Target: DUF4365 domain-containing protein from a Chloroflexota bacterium

Target sequence: MADASADRALSFVVEQLAQRDLMLFRPIGTSMEVDLAVRGGDGRYVEVRVRSAADGTRTFEVPRLRDRPNLFIVGVVWDGGAPSESWVLPAHVFDRFADGAPNGPRTLDLDADEAEPLGERLAVYKDRWALIAEFSKFHSTLSDPLALQVPLAMG

Starting binder sequence: SERKRRKLEAVERAMRELAAIYRALVKSGTMTEYPRDLVELYARYLPSLYKDIANGRDGDYDSFYHPLQ

Predicted structure:
Amino acid sequence: MADASADRALSFVVEQLAQRDLMLFRPIGTSMEVDLAVRGGDGRYVEVRVRSAADGTRTFEVPRLRDRPNLFIVGVVWDGGAPSESWVLPAHVFDRFADGAPNGPRTLDLDADEAEPLGERLAVYKDRWALIAEFSKFHSTLSDPLALQVPLAMG
Amino acid sequence: SERKRRKLEAVERAMRELAAIYRALVKSGTMTEYPRDLVELYARYLPSLYKDIANGRDGDYDSFYHPLQ
Repeated sequence: MADASADRALSFVVEQLAQRDLMLFRPIGTSMEVDLAVRGGDGRYVEVRVRSAADGTRTFEVPRLRDRPNLFIVGVVWDGGAPSESWVLPAHVFDRFADGAPNGPRTLDLDADEAEPLGERLAVYKDRWALIAEFSKFHSTLSDPLALQVPLAMG
Repeated sequence: SERKRRKLEAVERAMRELAAIYRALVKSGTMTEYPRDLVELYARYLPSLYKDIANGRDGDYDSFYHPLQ
């Protein structure tokens, strides 16, 4: 049914994260609400849930969001069958801006709010793959105070 | 245990240092979107990590995941 779109979205996200030399994992069971994960330095995983936007839309739906600090929702927007946008959203950001009841389906529409579209308000998360990479590396430096300094736009 | 105590102390230090980094970024006027996002993300993460360690849930999560390769 829509498995081809979901499979293409997942493959695209894997490709983007693999380019950053990250160790990628998939869940063992089918009941997990996680599509892939990045192993942090101390063994706690950074979890990624991939959503493919519905055809012709910039809208992502999550049937049930269980907000956790180590979870990202990554949305893929399509143009002519090819990925045109990626949105790397911490789960708490998705939770704050998505419509829907907390215990039910949640929908985040980047085109919502005609005067100031949500996509403009959230632009900092567009194509922000580095956020996942930087977050996963932070695990390995918790015991080293100098390594906790946040890069100030320079590498 | 001693190992657990050391982990909790390390996370507490990290939280204090993150707060100091945040204050320095604000004072410097260099709080661009990238550093702000990272600081905010860790500010949500570190208390959660502390709770996991305190509750004995800092164990090996590898049993839930296969390498994608």

All structures and outcomes here are computed predictions, evaluated at the binding interface, rather than measurements.

## Variant 1: E33M and L68D

In the starting binder, E33 on helix 2 lay against target V124. L68, near the C terminus, packed against target V14, L24, F25 and R26 and made a backbone hydrogen bond with L24. With E33M and L68D, computed binding went down sharply. No reliable complex emerged. A charge in that largely hydrophobic site was a plausible cause, though E33M may have contributed.

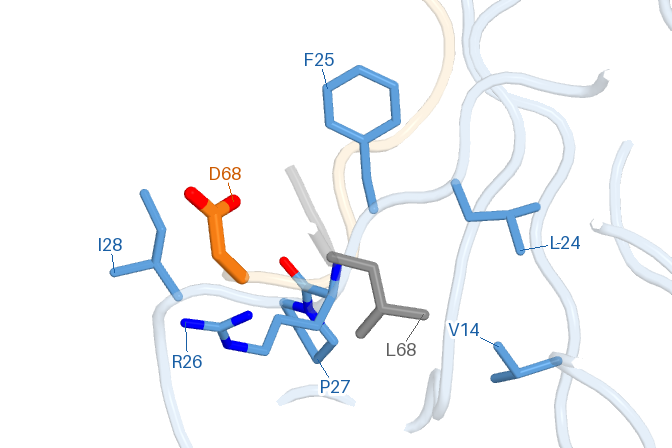
L68D overlaid on the parent's pose near target V14, L24 and F25, with the old side chain gray, the new one orange and target residues blue. The close-ups each come from a single predicted structure, whose polar contacts are dashed; only those that persist from model to model count as bonds in the text.

## Variant 2: L38H and L41G

On binder helix 2, L38 grazed target L131, E134, V150 and P151, while L41 sat against target F72, P90, L131 and F135. The variant was predicted to bind far more weakly and could not be placed with confidence. Glycine probably left a hydrophobic site empty and loosened the helix, but its effect was not separable from the histidine's.

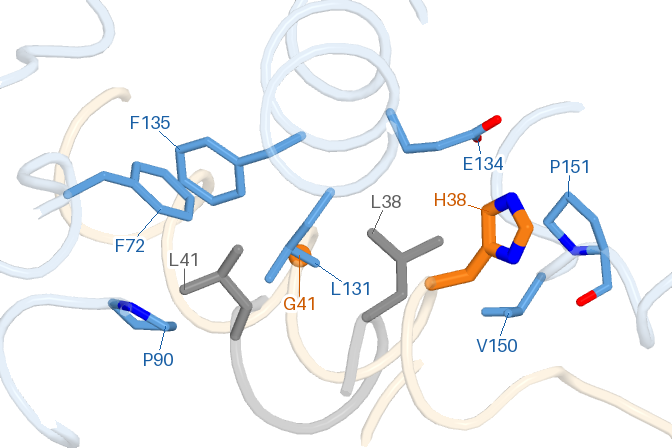
L38H and L41G overlaid on the parent's pose near target F72, P90, L131 and F135.

## Variant 3: K51E

Binder K51, on helix 2, had no consistent contact with the target. Computed binding went up with glutamate there, and this variant became the parent sequence. E51 made no lasting contact either. Binder F64 picked up target M32, while P35 lost target L152 and L41 lost target F72. These shifts did not explain the gain, though a negative charge may have suited the arginines around the site.

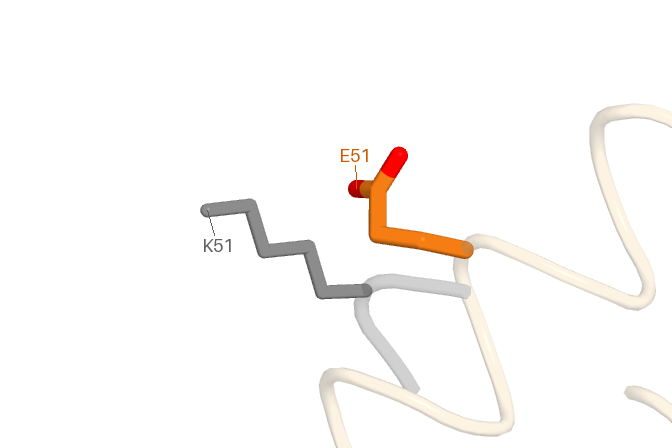
K51E, with no target residue close enough to draw.

## Variant 4: E33S and L49Q

Both edits fell on binder helix 2, where E33 now only brushed target F97 and R121, and L49 rested on target D42. Predicted binding was much weaker than for the parent sequence. The model found no dependable pose. Glutamine may have given up useful nonpolar packing, or serine may have destabilized the helix.

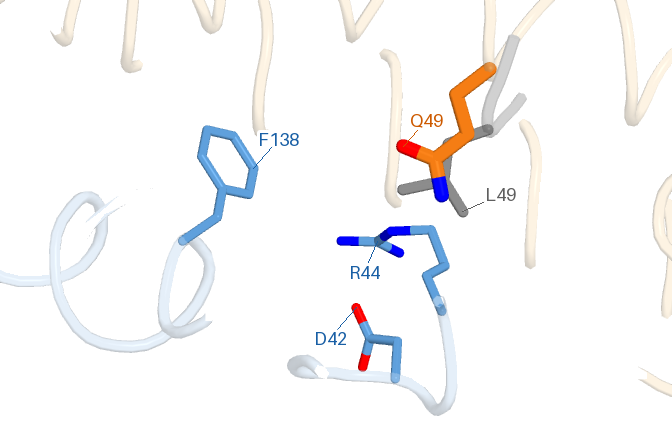
L49Q near target D42, R44 and F138.

## Variant 5: L38V and G59D

Binder L38 made only glancing contact with target L131, and G59 on helix 3 had no regular partner. Together the edits raised computed binding greatly, and both passed into the parent sequence.

V38 lightly touched target L131 and L148, while D59 stayed clear. Binder L41 regained target F72 and binder R44 reached target P69, although D37 lost target Y125. The smaller valine may have let helix 2 settle better, or replacing glycine may have steadied helix 3. Neither edit was tested alone.

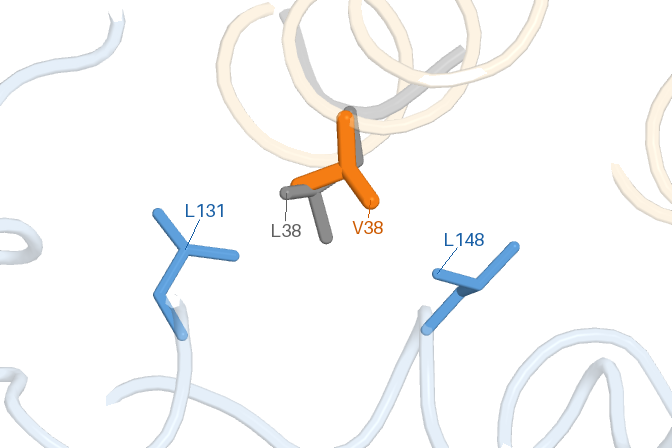
L38V near target L131 and L148.

## Variant 6: T30H and Y65L

T30, in a binder loop, skimmed target Q149. Y65, on the binder's short strand, packed against target F25, P27, M32, A37 and Y45 and hydrogen-bonded to E47. This pair was predicted to bind much more weakly.

H30 found no stable partner. L65 kept most of the packing but lost target P27 and E47. The binder shifted, breaking hydrogen bonds from its Y45 to target D42 and its S48 to target R44. Losing tyrosine's reach and hydroxyl was the likelier cause, though T30H was not ruled out.

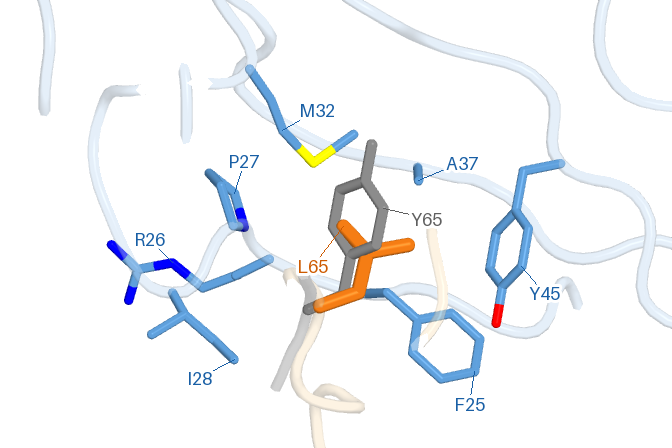
Y65L near target F25, P27, M32, A37 and Y45.

## Variant 7: Y34W and Y45K

These edits replaced tyrosines on binder helix 2. Y34 lay against target V124, Y125 and R128, hydrogen-bonding to R128. Y45 packed on target D42, R44, N70, F135 and F138, hydrogen-bonding to D42. Computed binding fell steeply, and the binder's placement became uncertain. Tryptophan may have been too bulky, while lysine removed a ring and probably put a positive charge beside target R44.

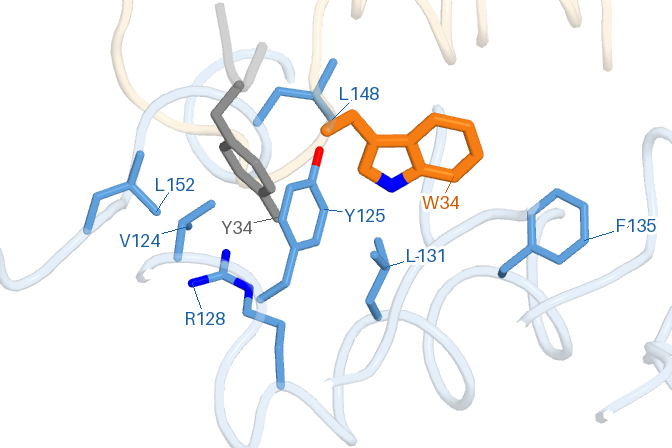
Y34W overlaid on the parent's pose near target V124, Y125 and R128.

## Variant 8: L41P and Y61K

Binder L41 nestled against target F72, P90, H92 and F135, and Y61 on helix 3 covered target G43, R44 and Y45. The prediction was for far weaker binding, with no trustworthy pose. Proline likely disrupted helix 2, and lysine was a poor substitute for a ring next to an arginine. Either could have been enough.

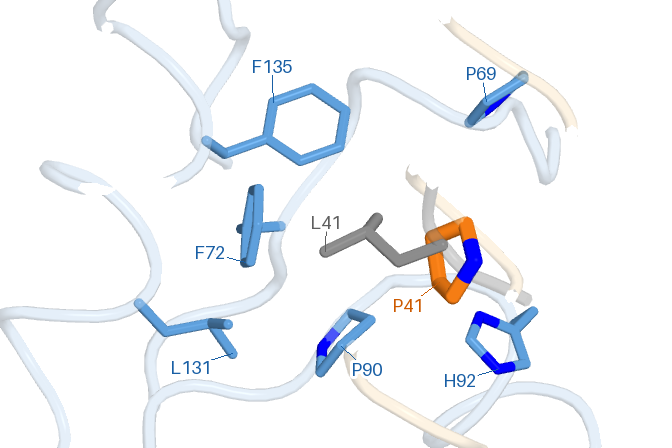
L41P near target F72, P90, H92 and F135.

## Variant 9: Y42L and D62Q

Y42 on binder helix 2 packed against target F135 and F138. D62 on helix 3 formed a salt bridge with target R39 and a hydrogen bond with target Y45. Computed binding dropped a long way, and no convincing complex formed. The variant gave up both an aromatic ring and a paired charge, so the likely cost could not be assigned to one edit.

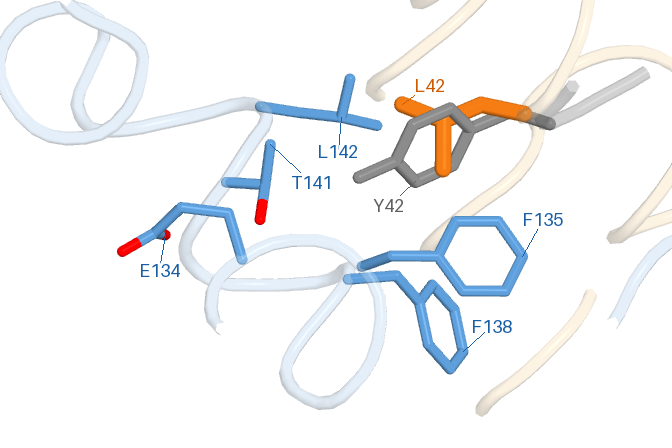
Y42L near target F135, F138 and L142.

## Variant 10: E17R and D60E

E17 on binder helix 1 only just reached target L142 and S143, and D60 on helix 3 had no persistent contact. The variant was predicted to bind more tightly and became the parent sequence.

R17 packed against target L142 and S143, while E60 remained free. Binder Y34 gained target Q149 and P151, and P35 gained target V150, although binder Y45 lost its hydrogen bond to target D42. Arginine's longer side chain may have helped seat the binder against the target's C-terminal region, but D60E could have shared the credit.

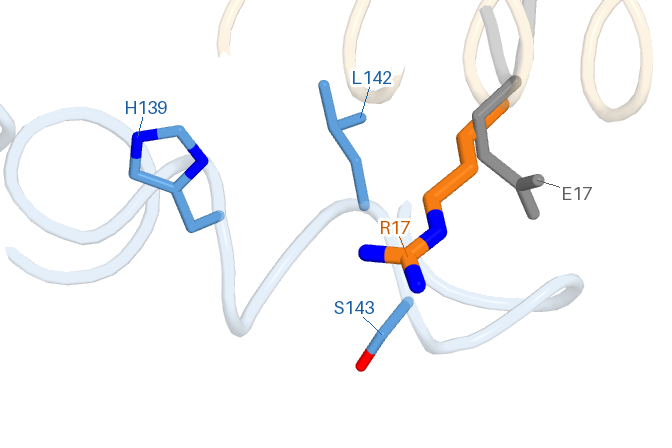
E17R near target H139, L142 and S143.

## Variant 11: K7R and L46F

K7 on binder helix 1 grazed target D42, and L46 on helix 2 leaned on target F138. Computed binding went down by a wide margin.

R7 hydrogen-bonded to the backbone of target D42, binder Y45 recovered its bond to that residue, and F46 still met target F138. However, binder E33 lost its salt bridge to target R121, Y34 lost target Y125, and P35 lost target V150. One of the larger side chains may have displaced the start of helix 2, outweighing the new bonds.

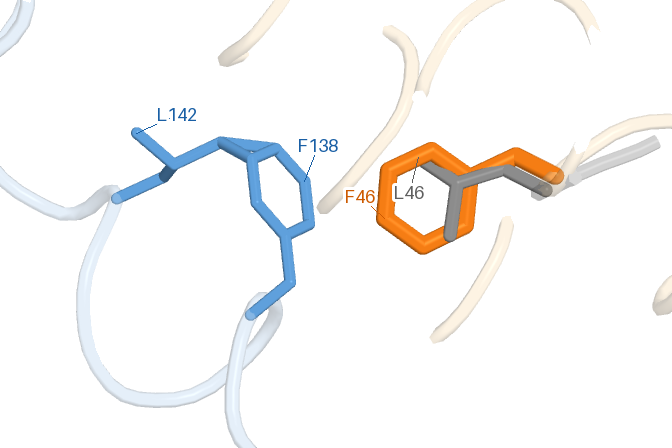
L46F near target F138 and L142.

## Variant 12: D62Y

This edit replaced only the binder aspartate that paired with target R39 and hydrogen-bonded to target Y45. The result was much weaker predicted binding.

Y62 packed against and hydrogen-bonded to target R39, but the salt bridge and the bond to target Y45 were gone. Contacts elsewhere were reshuffled, with binder I21 losing target L142 and P145. A neutral side chain apparently could not replace the charge pair, consistent with the earlier variant carrying D62Q.

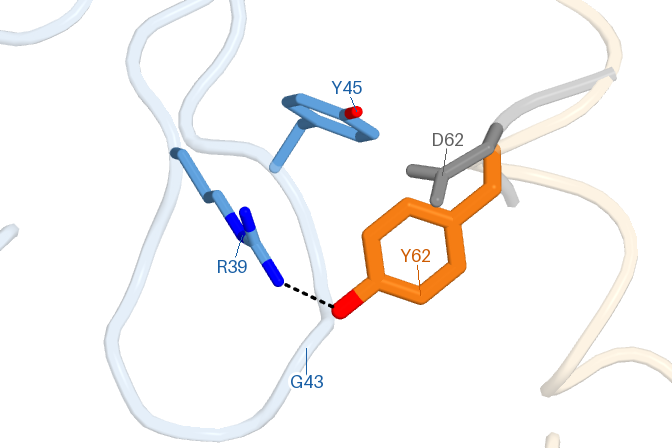
D62Y near target R39, G43 and Y45.

## Variant 13: I21S and Y61I

I21 on binder helix 1 packed against target L142, P145 and L148, while binder Y61 spanned target G43, R44 and Y45. The variant was predicted to bind far more weakly.

S21 merely brushed target L152, and I61 retained only target Y45. Binder Y34 and P35 also slipped off target V150. Both replacements were smaller and covered less surface, so both may have contributed.

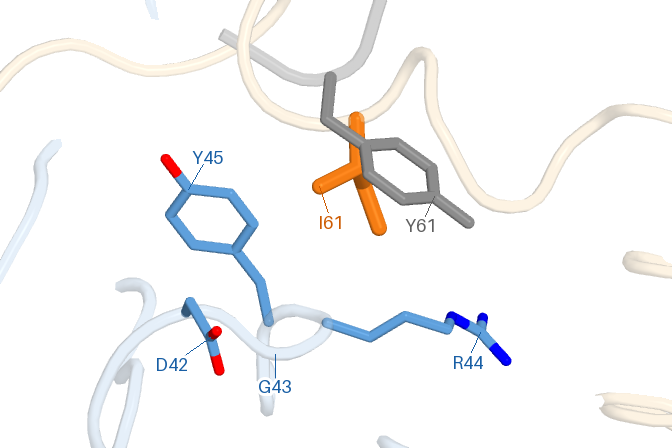
Y61I near target G43, R44 and Y45.

## Variant 14: Y65K

Binder Y65 still sat among target F25, P27, M32, A37 and Y45, with its hydroxyl bonded to E47. Lysine alone sent computed binding down sharply and left the pose unresolved. Although it could in principle pair with target E47, it probably could not fill the mostly hydrophobic pocket. Together with the Y65L variant, this suggested a need for both ring and hydroxyl.

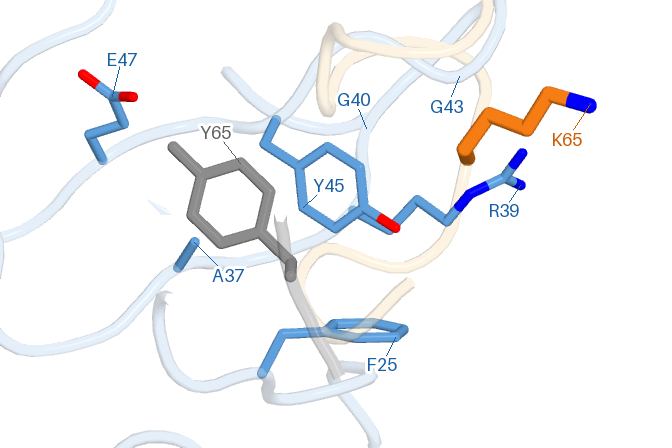
Y65K overlaid on the parent's pose near target F25, A37, Y45 and E47.

## Variant 15: L41T

Threonine replaced the binder leucine that packed against target F72, P90, H92 and F135. Computed binding fell heavily.

T41 hydrogen-bonded to target H92 and kept F135, but no longer reached F72 or P90. Binder Y34, P35 and R44 lost contacts too. The new hydrogen bond apparently did not repay the lost hydrophobic packing.

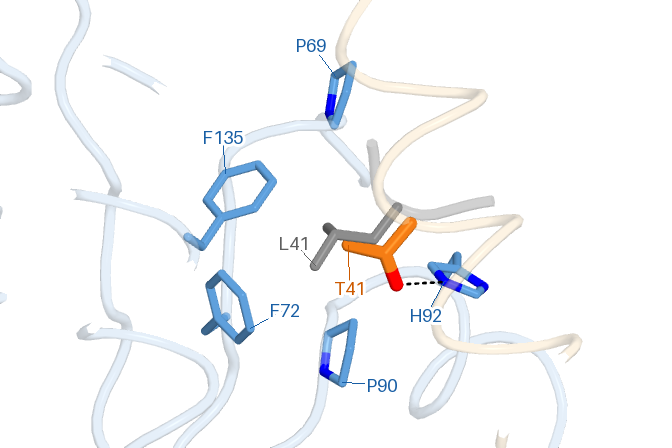
L41T near target F72, P90, H92 and F135.

## Variant 16: Y34K and Y42R

Binder Y34 now touched target V124, Y125, Q149, V150 and P151 and hydrogen-bonded to R128. Binder Y42 lay against target F135, F138, L142 and L148. Much weaker binding was predicted, and no credible pose remained. Both edits put flexible, positive side chains on largely nonpolar surfaces, and K34 may also have been repelled by target R128.

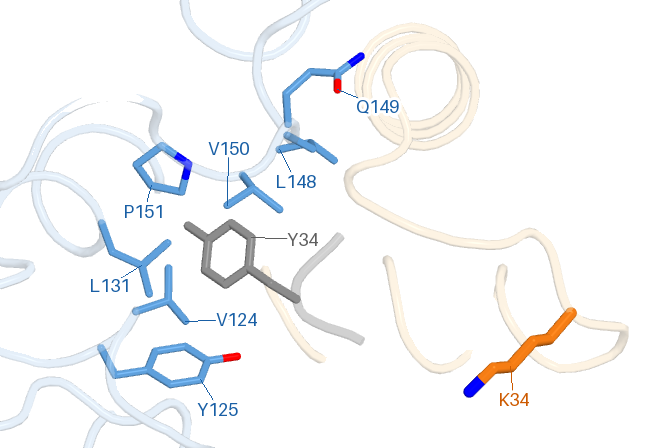
Y34K overlaid on the parent's pose near target V124, Y125, V150 and P151.

## Variant 17: L41T and S48Q

Here L41T, at the site formed by target F72, P90, H92 and F135, was combined with an edit to binder S48, which hydrogen-bonded to target R44. Computed binding again went far down, this time without a reliable pose. L41T alone had been enough for a large predicted loss, so glutamine evidently offered no rescue and may have added strain.

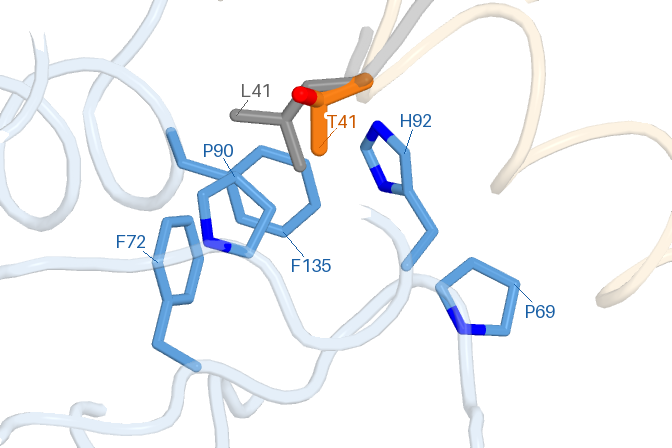
L41T near target P69, F72, P90, H92 and F135.

## Variant 18: L41M

Methionine replaced binder L41 against target F72, P90, H92 and F135. The variant was predicted to bind more weakly, though the loss was smaller than with threonine.

M41 kept all of leucine's partners, and binder Y61 gained a hydrogen bond to target R44, but Y34 lost target Q149 and P35 lost target V150. Staying hydrophobic probably limited the cost, while leucine's compact, branched shape seemed the better fit.

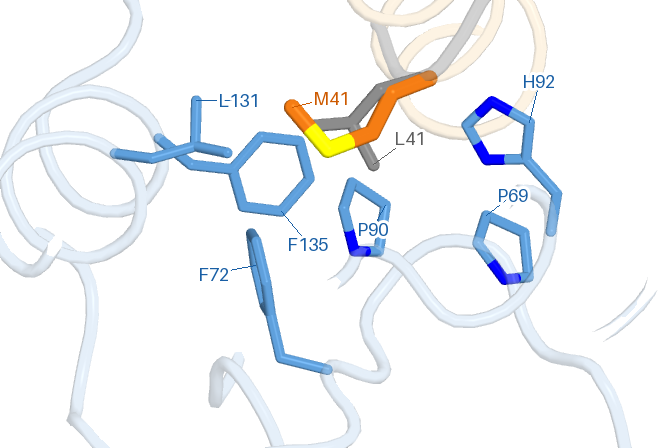
L41M near target F72, P90, H92 and F135.

## The final design

The best design was variant 10, which carried E17R, L38V, K51E, G59D and D60E. It had a confidently modelled interface and was predicted to bind much more tightly than the starting binder.

Final sequence: SERKRRKLEAVERAMRRLAAIYRALVKSGTMTEYPRDVVELYARYLPSLYEDIANGRDDEYDSFYHPLQ

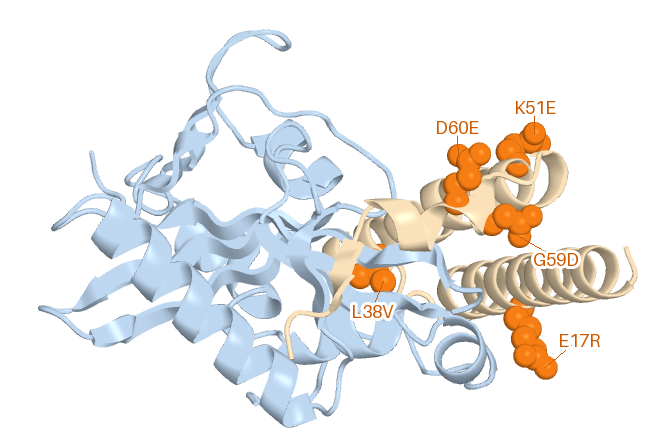
The final complex, with the target pale blue, the binder pale orange and side chains that differ from the start shown as orange spheres.

## What the target wants from a binder

The predictions favored leucine at binder position 41, against target F72, P90, H92 and F135; tyrosine at 65, near target F25 and E47; and aspartate at 62, paired with target R39. Single edits supported each of these.

Paired edits gave less direct support for the binder's tyrosines at 34, 42, 45 and 61 and its hydrophobic I21, L46, L49 and L68. In the final model, binder F64, H66 and L68 also made backbone hydrogen bonds along target L24 to I28, and binder E33, D37 and D52 paired with target R121, R96 and R44, respectively.

Predicted gains came at the margins, in variants with valine at binder 38, arginine at 17 and acidic residues at 51, 59 and 60. Only K51E was isolated. The predictions argued against shrinking or charging the packed side chains, putting glycine or proline in the middle of helix 2, and trading an existing salt bridge or hydrophobic contact for a new hydrogen bond.